Interviewer: The site features an arginine on a helix, right beside a tryptophan. It belongs to a DUF4238 domain-containing protein from Bradyrhizobium niftali, and the binder is a nanobody.

The target sequence is: MWLDNVGSATWLAKMLMEMRWAILISEEPVFITTDNPVITVHPSLEFKGIKNPETSLMFPISPTRLLHIDNRMTEPDGQYYPLKTNPGAMNGLLWRYAINAMYSSRHPDYVCDEICADADAQGFTSTGAEGGTRQVKEL

The starting design is: DVQLQASGGGSVQAGGSLRLSCVASQNVSDFYLTGWYRQVPGSQRERVALILGDRKILAGSVEGRFTISRDNAKNSIYLQMNNLKPEDSAVYYCRAYSGSSYWGQGTQVTVSS

Computed backbone of the complex, before any changes:
């Protein structure tokens, strides 16, 4: 029986299938992609394991659709959700993990403006915090 | 928890220079947006200079006078401020942002005419 070499790929596939899947939809082609388009994110900025409650995985599948995989098991699986927030936080993270190339159907200045606007909105809502104040953005 | 320590503020005459430093408790390249904001009492914080990927974004009022840089080996972000004007007087705050926002404690810059 062959178990060792198949086990890690099968194990990862099993873990992803047990997680909650959602698709974010935008009317406008706002999502970027890169040469490293499947990313894992955690508020700590470190990988804390795929099953960690705050770990998510993002995959921009088209300029209007982003696959989000997470461990929010009380939320419905396989659902489509309209993007209701500035895409800047997601695009910022996607761009952060690019190796050599970022791809946008829109001029990069729009992407940069959205990232900066998202940062301004979040910073202004959490003003006055110093040395450790953290605001975690959730999907 | 991410800690940011800002320093380098002080009093200078108009036309003078200052260099602000901000040291982070973890690698600054982990944040997709880093940089400097400033605030005058009674007003909102405003952008001064930001680093976003390989791009640097400066407020129009400081363009040509201020330079932002990052030293990843020292986990530090710098703001070189030249040809200072009285309207540059403010508390300067460094920031690291990755969807979560972390702020330094602020450093006062006072420019006298």
């Amino acid at each position: 029986m062959w178990l060792d070499n198949v086990g890690s790929a099968t194990w990862l596939a099993k873990m992803l299938m047990e997680m909650r899947w959602a698709i974010l939809i935008s009317e406008e082609p706002v999502f970027i992609t890169t040469d490293n388009p499947v990313i894992t994110v955690h508020p700590s900025l470190e990988f804390k394991g795929i099953k960690n409650p705050e770990t998510s995985l993002m995959f921009p599948i088209s300029p209007t659709r982003l696959l989000h995989i997470d461990n929010r098991m009380t939320e419905p699986d396989g659902q489509y959700y309209p993007l209701k927030t500035n895409p800047g936080a997601m695009n910022g993270l996607l761009w952060r993990y690019a190796i050599n190339a970022m791809y946008s159907s829109r001029h990069p200045d729009y992407v940069c403006d959205e990232i900066c606007a998202d940062a301004d909105a979040q910073g202004f809502t959490s003003t006055g915090a110093e040395g450790g104040t953290r605001q975690v953005k959730e999907l | 928890d991410v800690q940011l320590q800002a320093s380098g503020g002080g009093s200078v005459q108009a036309g003078g220079s200052l260099r602000l430093s901000c040291v982070a408790s973890q690698n600054v390249s982990d944040f997709y947006l880093t940089g400097w904001y400033r605030q005058v009492p009674g007003s909102q914080r405003e952008r001064v200079a930001l680093i976003l990927g390989d791009r640097k974004i400066l407020a129009g009022s400081v363009e040509g006078r201020f330079t932002i840089s990052r030293d990843n080996a020292k986990n530090s972000i710098y703001l070189q401020m030249n040809n200072l004007k009285p309207e540059d007087s403010a508390v300067y705050y460094c920031r690291a942002y990755s969807g979560s926002s972390y702020w330094g404690q602020g450093t006062q810059v006072t420019v006298s005419s």

How do they meet?

Designer: Every structure and binding effect here is computed, not measured. Numbering is sequential along each chain, not an antibody scheme. That arginine, target R96, forms a salt bridge with binder D30 and a hydrogen bond with the backbone of binder S29. Nearby, the nanobody covers a helical stretch from target D109 to Q122.

Interviewer: Binder S98, in CDR3, rests against target L45. I only have budget for variants predicted to improve binding. Does S98Y qualify?

Designer: It doesn't; predicted binding drops sharply. No reliable pose emerges, so there are no new contacts to read. This loop, as it stands, may not accommodate a large ring.

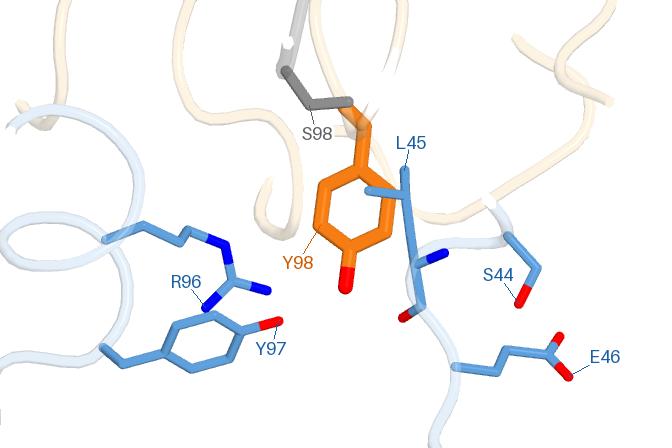
S98Y overlaid on the earlier pose near target L45, R96 and Y97, with the old side chain gray, the new one orange and target residues blue. Dashes in these pictures mark polar contacts in a single prediction; only those that persist from model to model count as bonds in the text.

Interviewer: Binder Y32, in CDR1, lies against target G92, L93, R96 and I115, and binder L52, in CDR2, against C112 and I115. After Y32Q/L52A, does predicted binding go down?

Designer: Yes, it goes down. The nanobody sits differently, with Q32 against target W95 and A52 only grazing W95, C112 and V136. Both mutations remove nonpolar surface, which probably matters, but their effects can't be separated.

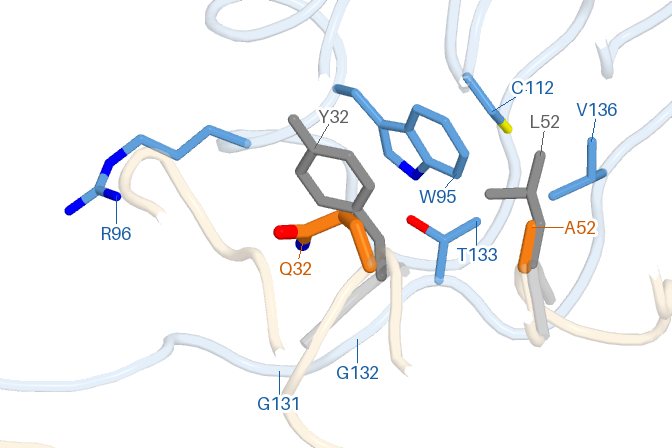
Y32Q/L52A, with the old binder overlaid on the new pose, near target W95, R96 and C112.

Interviewer: In CDR3, binder R95 touches target A119 and hydrogen-bonds to its backbone. Binder Y97 hydrogen-bonds to D118 and touches A119 and Q122. State how R95N/Y97F alters the interaction.

Designer: The predicted interaction is greatly diminished, with no dependable pose. Asparagine may be too short to reach that backbone, and phenylalanine lacks the hydroxyl, but either mutation could be responsible.

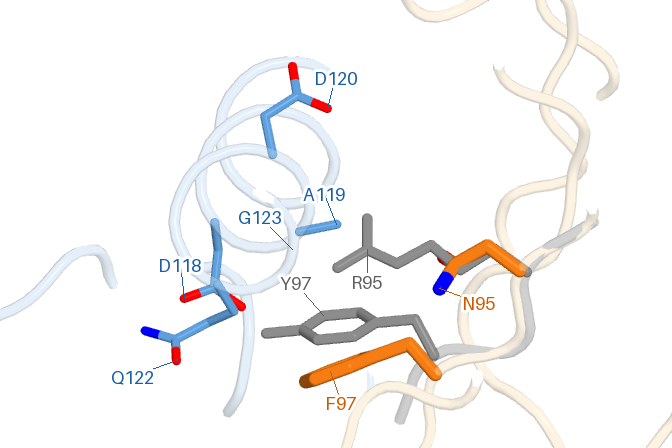
R95N/Y97F overlaid on the earlier pose near target D118, A119 and Q122.

Interviewer: Binder S29 has that backbone bond to target R96, and binder S98 touches L45. I'm worried S29F/S98A might wreck binding. Should I be?

Designer: Yes, binding is predicted to worsen greatly, and the placement becomes uncertain. A backbone bond needs no particular side chain, so the old contacts don't readily explain it.

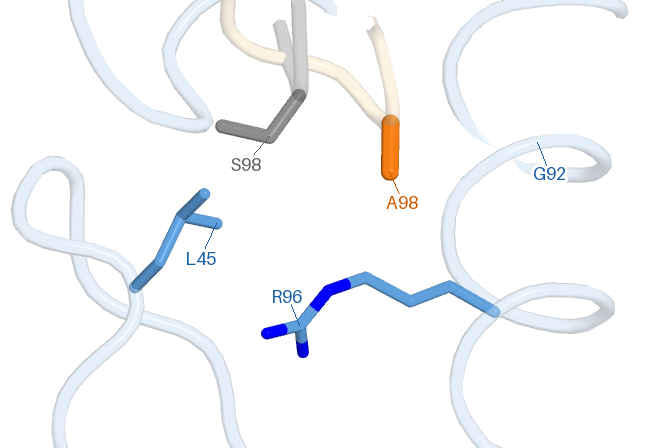
The S98A mutation of S29F/S98A, near target L45, G92 and R96.

Interviewer: The same binder serines contact target R96 and L45. Categorise S29A/S98A: affinity-enhancing, affinity-reducing or affinity-neutral.

Designer: Strongly affinity-reducing in the prediction, again without a trustworthy pose. Phenylalanine's bulk therefore can't be the whole explanation. Both variants remove both serines, so I can't say which loss matters.

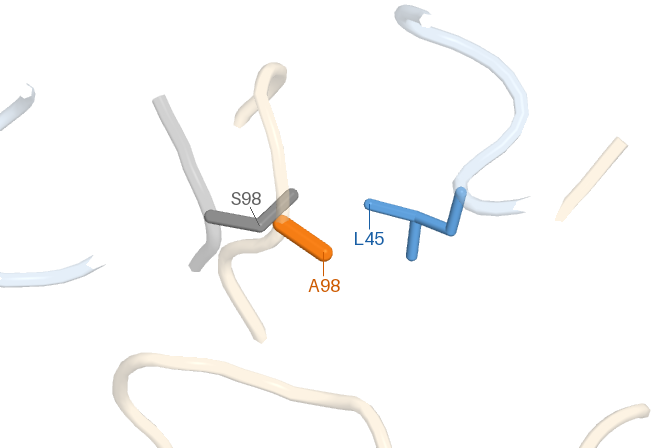
The S98A mutation of S29A/S98A, overlaid on the earlier pose beside target L45.

Interviewer: Binder Y97 contacts target D118, A119 and Q122, while binder G99 just brushes Q135. Does Y97Q/G99H earn a place in my budget?

Designer: It does; predicted binding rises greatly, and this becomes the best design so far. Q97 only skims target Q122, G132 and T133, while H99 settles against V41, P43 and K137. Histidine offers a ring where glycine had no side chain, which may anchor CDR3, though neither mutation is tested alone.

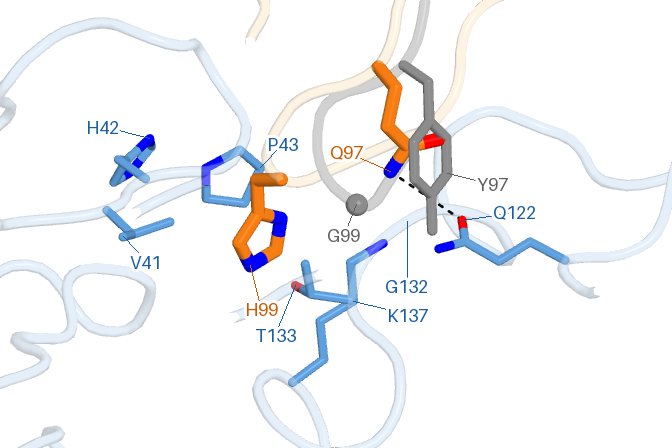
Y97Q/G99H near target V41, P43, Q122 and K137.

Interviewer: With those carried forward, binder Y32 lies on target G92, L93 and I115. After Y32T, does predicted binding fall?

Designer: Yes, steeply, and no convincing pose remains. Glycine leaves room on a helix surface for a flat ring, and threonine is probably too short to fill it.

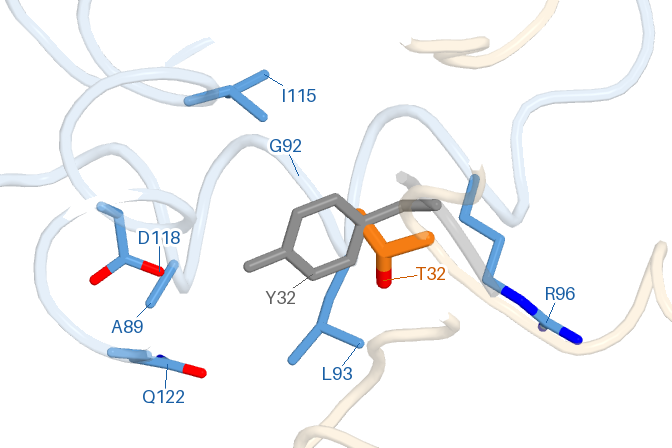
Y32T near target G92, L93 and I115.

Interviewer: Binder L33 touches target C116 and A119. Binder R55 touches C112 and forms a salt bridge with D109. State how L33G/R55N alters the interaction.

Designer: It is greatly diminished in the model, and the pose changes. G33 keeps no consistent contact, while N55 lies against target W95 and hydrogen-bonds to the backbone of W95 and A98. Losing the leucine's packing, the charge pair or both could explain it.

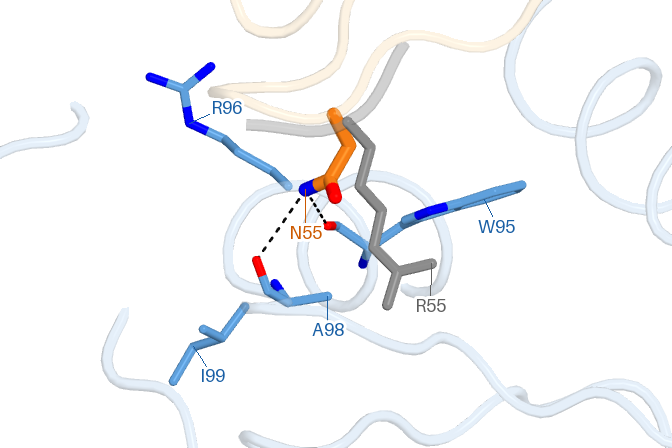
The R55N mutation of L33G/R55N, with the old binder overlaid on the new pose, near target W95 and A98.

Interviewer: Binder D30 pairs with target R96, and binder L52 sits on C112 and I115. Should I worry about D30N/L52R?

Designer: Yes, predicted binding is much worse, with no credible pose. The variant removes the charge facing R96 and puts a charge on a nonpolar patch. Either could plausibly hurt.

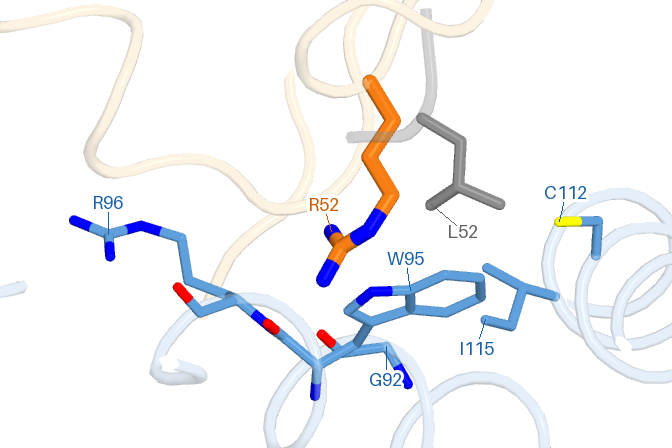
The L52R mutation of D30N/L52R, overlaid on the earlier pose near target W95, C112 and I115.

Interviewer: Back to binder Y32, on target G92, L93 and I115. How would you categorise Y32H?

Designer: As strongly affinity-reducing, by prediction. H32 touches target G92 and R96 but loses L93 and I115. Binder D30 and Q97 gain contacts, while L33, L50 and R55 lose some along the helix carrying target C112. Together with threonine, this suggests the position needs a large, mostly nonpolar ring.

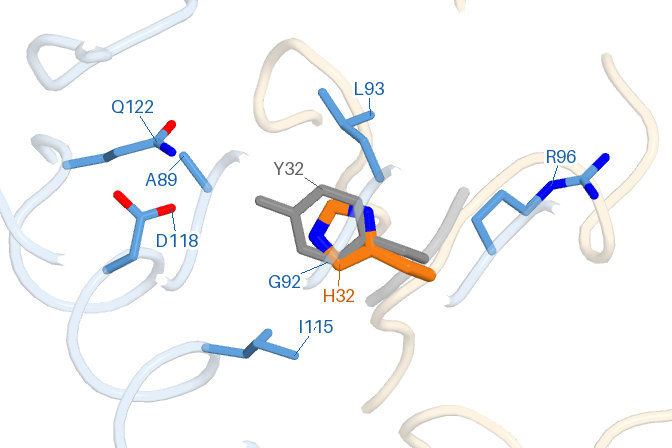
Y32H near target G92, L93, R96 and I115.

Interviewer: Binder L33 rests on target C116 and A119. Does L33V qualify for my budget?

Designer: It doesn't; computed binding falls a long way. The nanobody shifts, and V33 only grazes target I115 and C116. Valine is shorter and branches next to the backbone, which may change how CDR1 seats itself.

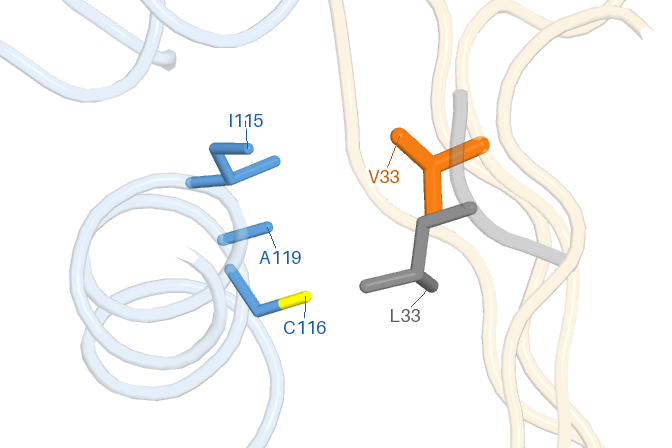
L33V near target I115, C116 and A119.

Interviewer: Binder L52 touches target C112 and I115. After L52I, does predicted binding go down?

Designer: No, it goes up instead, giving a new best design so far. I52 keeps both contacts and adds target W95. Binder R55 gains W95 and P108, and binder I57 gains C112, although L33 and L50 lose their packing on C116, and L33 on A119 too. The different branching seems to settle CDR2 toward the tryptophan while staying nonpolar.

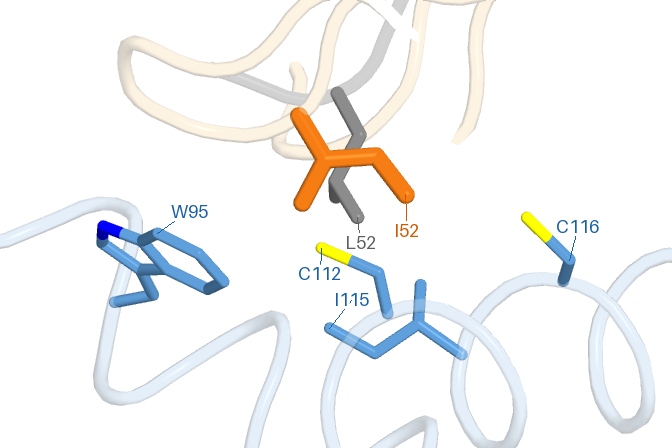
L52I near target W95, C112, I115 and C116.

Interviewer: With I52 kept, binder R55 lies along target W95 and P108 and pairs with D109. State how R55W alters the interaction.

Designer: The predicted interaction is much diminished, and no pose is well supported. Arginine offers a flexible stem for packing and a positive tip for the aspartate. Tryptophan, like the earlier asparagine, can't supply that combination, which is a likely reason.

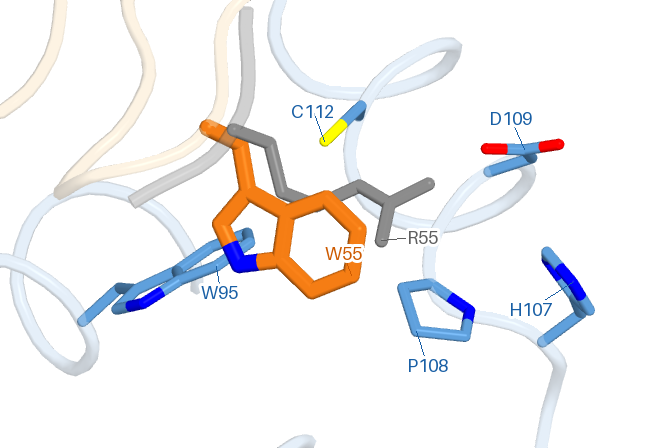
R55W overlaid on the earlier pose near target W95, P108 and D109.

Interviewer: Binder S98 now just brushes target L45 and L93. I'm worried about S98Y on this design. Should I be?

Designer: No, it is predicted to enhance binding, and it joins the best design so far. Y98 nestles against target V41, L45, L93 and Y97, and hydrogen-bonds to that tyrosine. The same mutation fares badly in the starting design, so context matters. The mutations on either side, Y97Q/G99H, may position the loop to admit the ring, though L52I also differs.

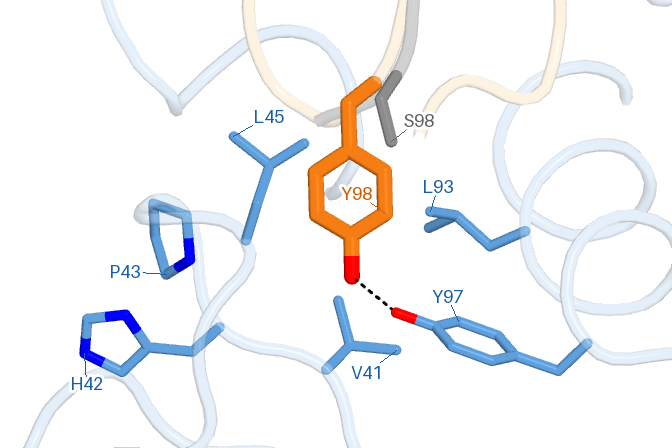
S98Y near target V41, L45, L93 and Y97.

Interviewer: Binder S100 touches target G128 and hydrogen-bonds to the backbone of G128 and A129. Categorise S100Y.

Designer: Affinity-neutral in the prediction, so the serine stays. Y100 gives up those bonds and leans on target P43, while binder Y98 and H99 gain backbone hydrogen bonds with target R134. The gains and losses appear to cancel.

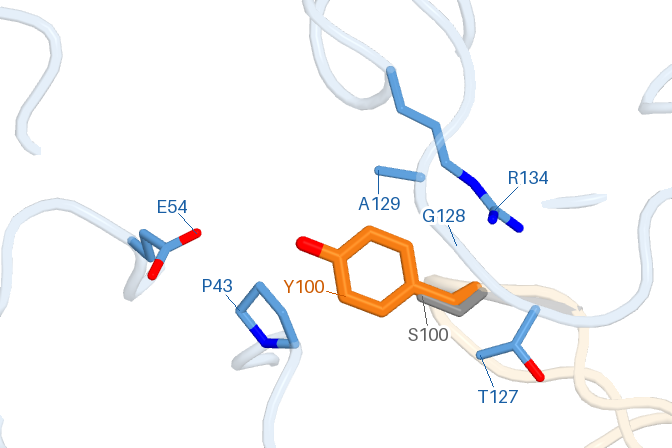
S100Y near target P43, G128, A129 and R134.

Interviewer: Binder Y98 contacts target V41, L45, L93 and Y97, and binder S100 holds G128 and A129. Is Y98S/S100G worth my budget?

Designer: It isn't; predicted binding goes down. S98 only skims target L45 and L93, and G100 hardly reaches T133, R134 and Q135. Binder H99 and Y102 gain contacts, but D30, R45 and R55 lose some. Removing the ring probably contributes, given the earlier gain from S98Y alone, while the glycine's share is unknown.

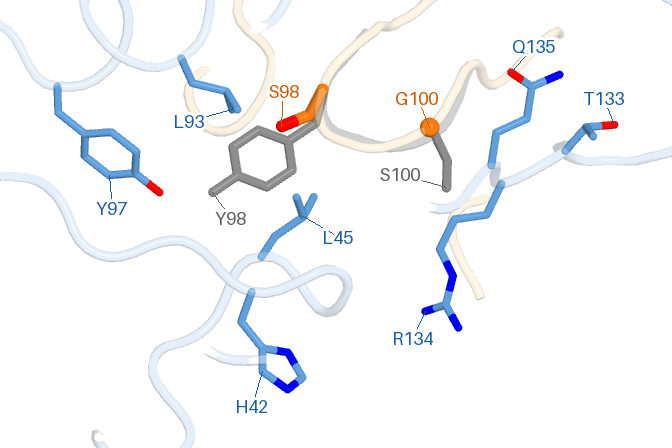
Y98S/S100G near target L45, L93, Y97 and R134.

Interviewer: Which design is best overall?

Designer: The one carrying L52I/Y97Q/S98Y/G99H. It is predicted to bind far better than the start, with a confidently modelled interface.

Its sequence is: DVQLQASGGGSVQAGGSLRLSCVASQNVSDFYLTGWYRQVPGSQRERVALIIGDRKILAGSVEGRFTISRDNAKNSIYLQMNNLKPEDSAVYYCRAQYHSSYWGQGTQVTVSS

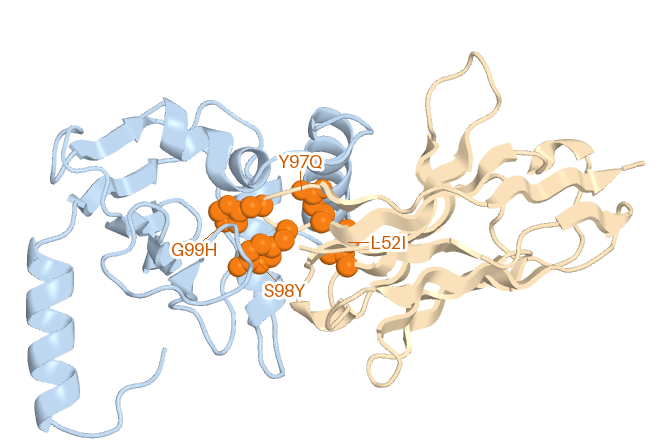
The whole final complex, with the target pale blue, the binder pale orange and the side chains that differ from the start as orange spheres.

Interviewer: What does this target want from a binder?

Designer: The predictions favor nonpolar packing on the helices, bordered by charge pairs. They favor binder Y32 over target G92, L93 and I115, and binder I52 against W95, C112 and I115. At the edges, binder R55 pairs with target D109, and D30 with R96. In the framework, binder Y37 and R47 hold target D120, while Y37, R45 and W103 pack on F124, though none of these is varied.

In CDR3, they favor binder Q97 and H99 together, bonding to target Q122 and the loop around G131. In that setting, binder Y98 suits the patch at target V41, L45, L93 and Y97. Binder R95 holds the backbone of target A119, and position 100 accepts serine or tyrosine.

They disfavor smaller side chains at binder 32 and 33, and replacing R55. On weaker evidence from paired mutations, avoid a charge or a tiny residue at binder 52, and keep S29, D30 and R95.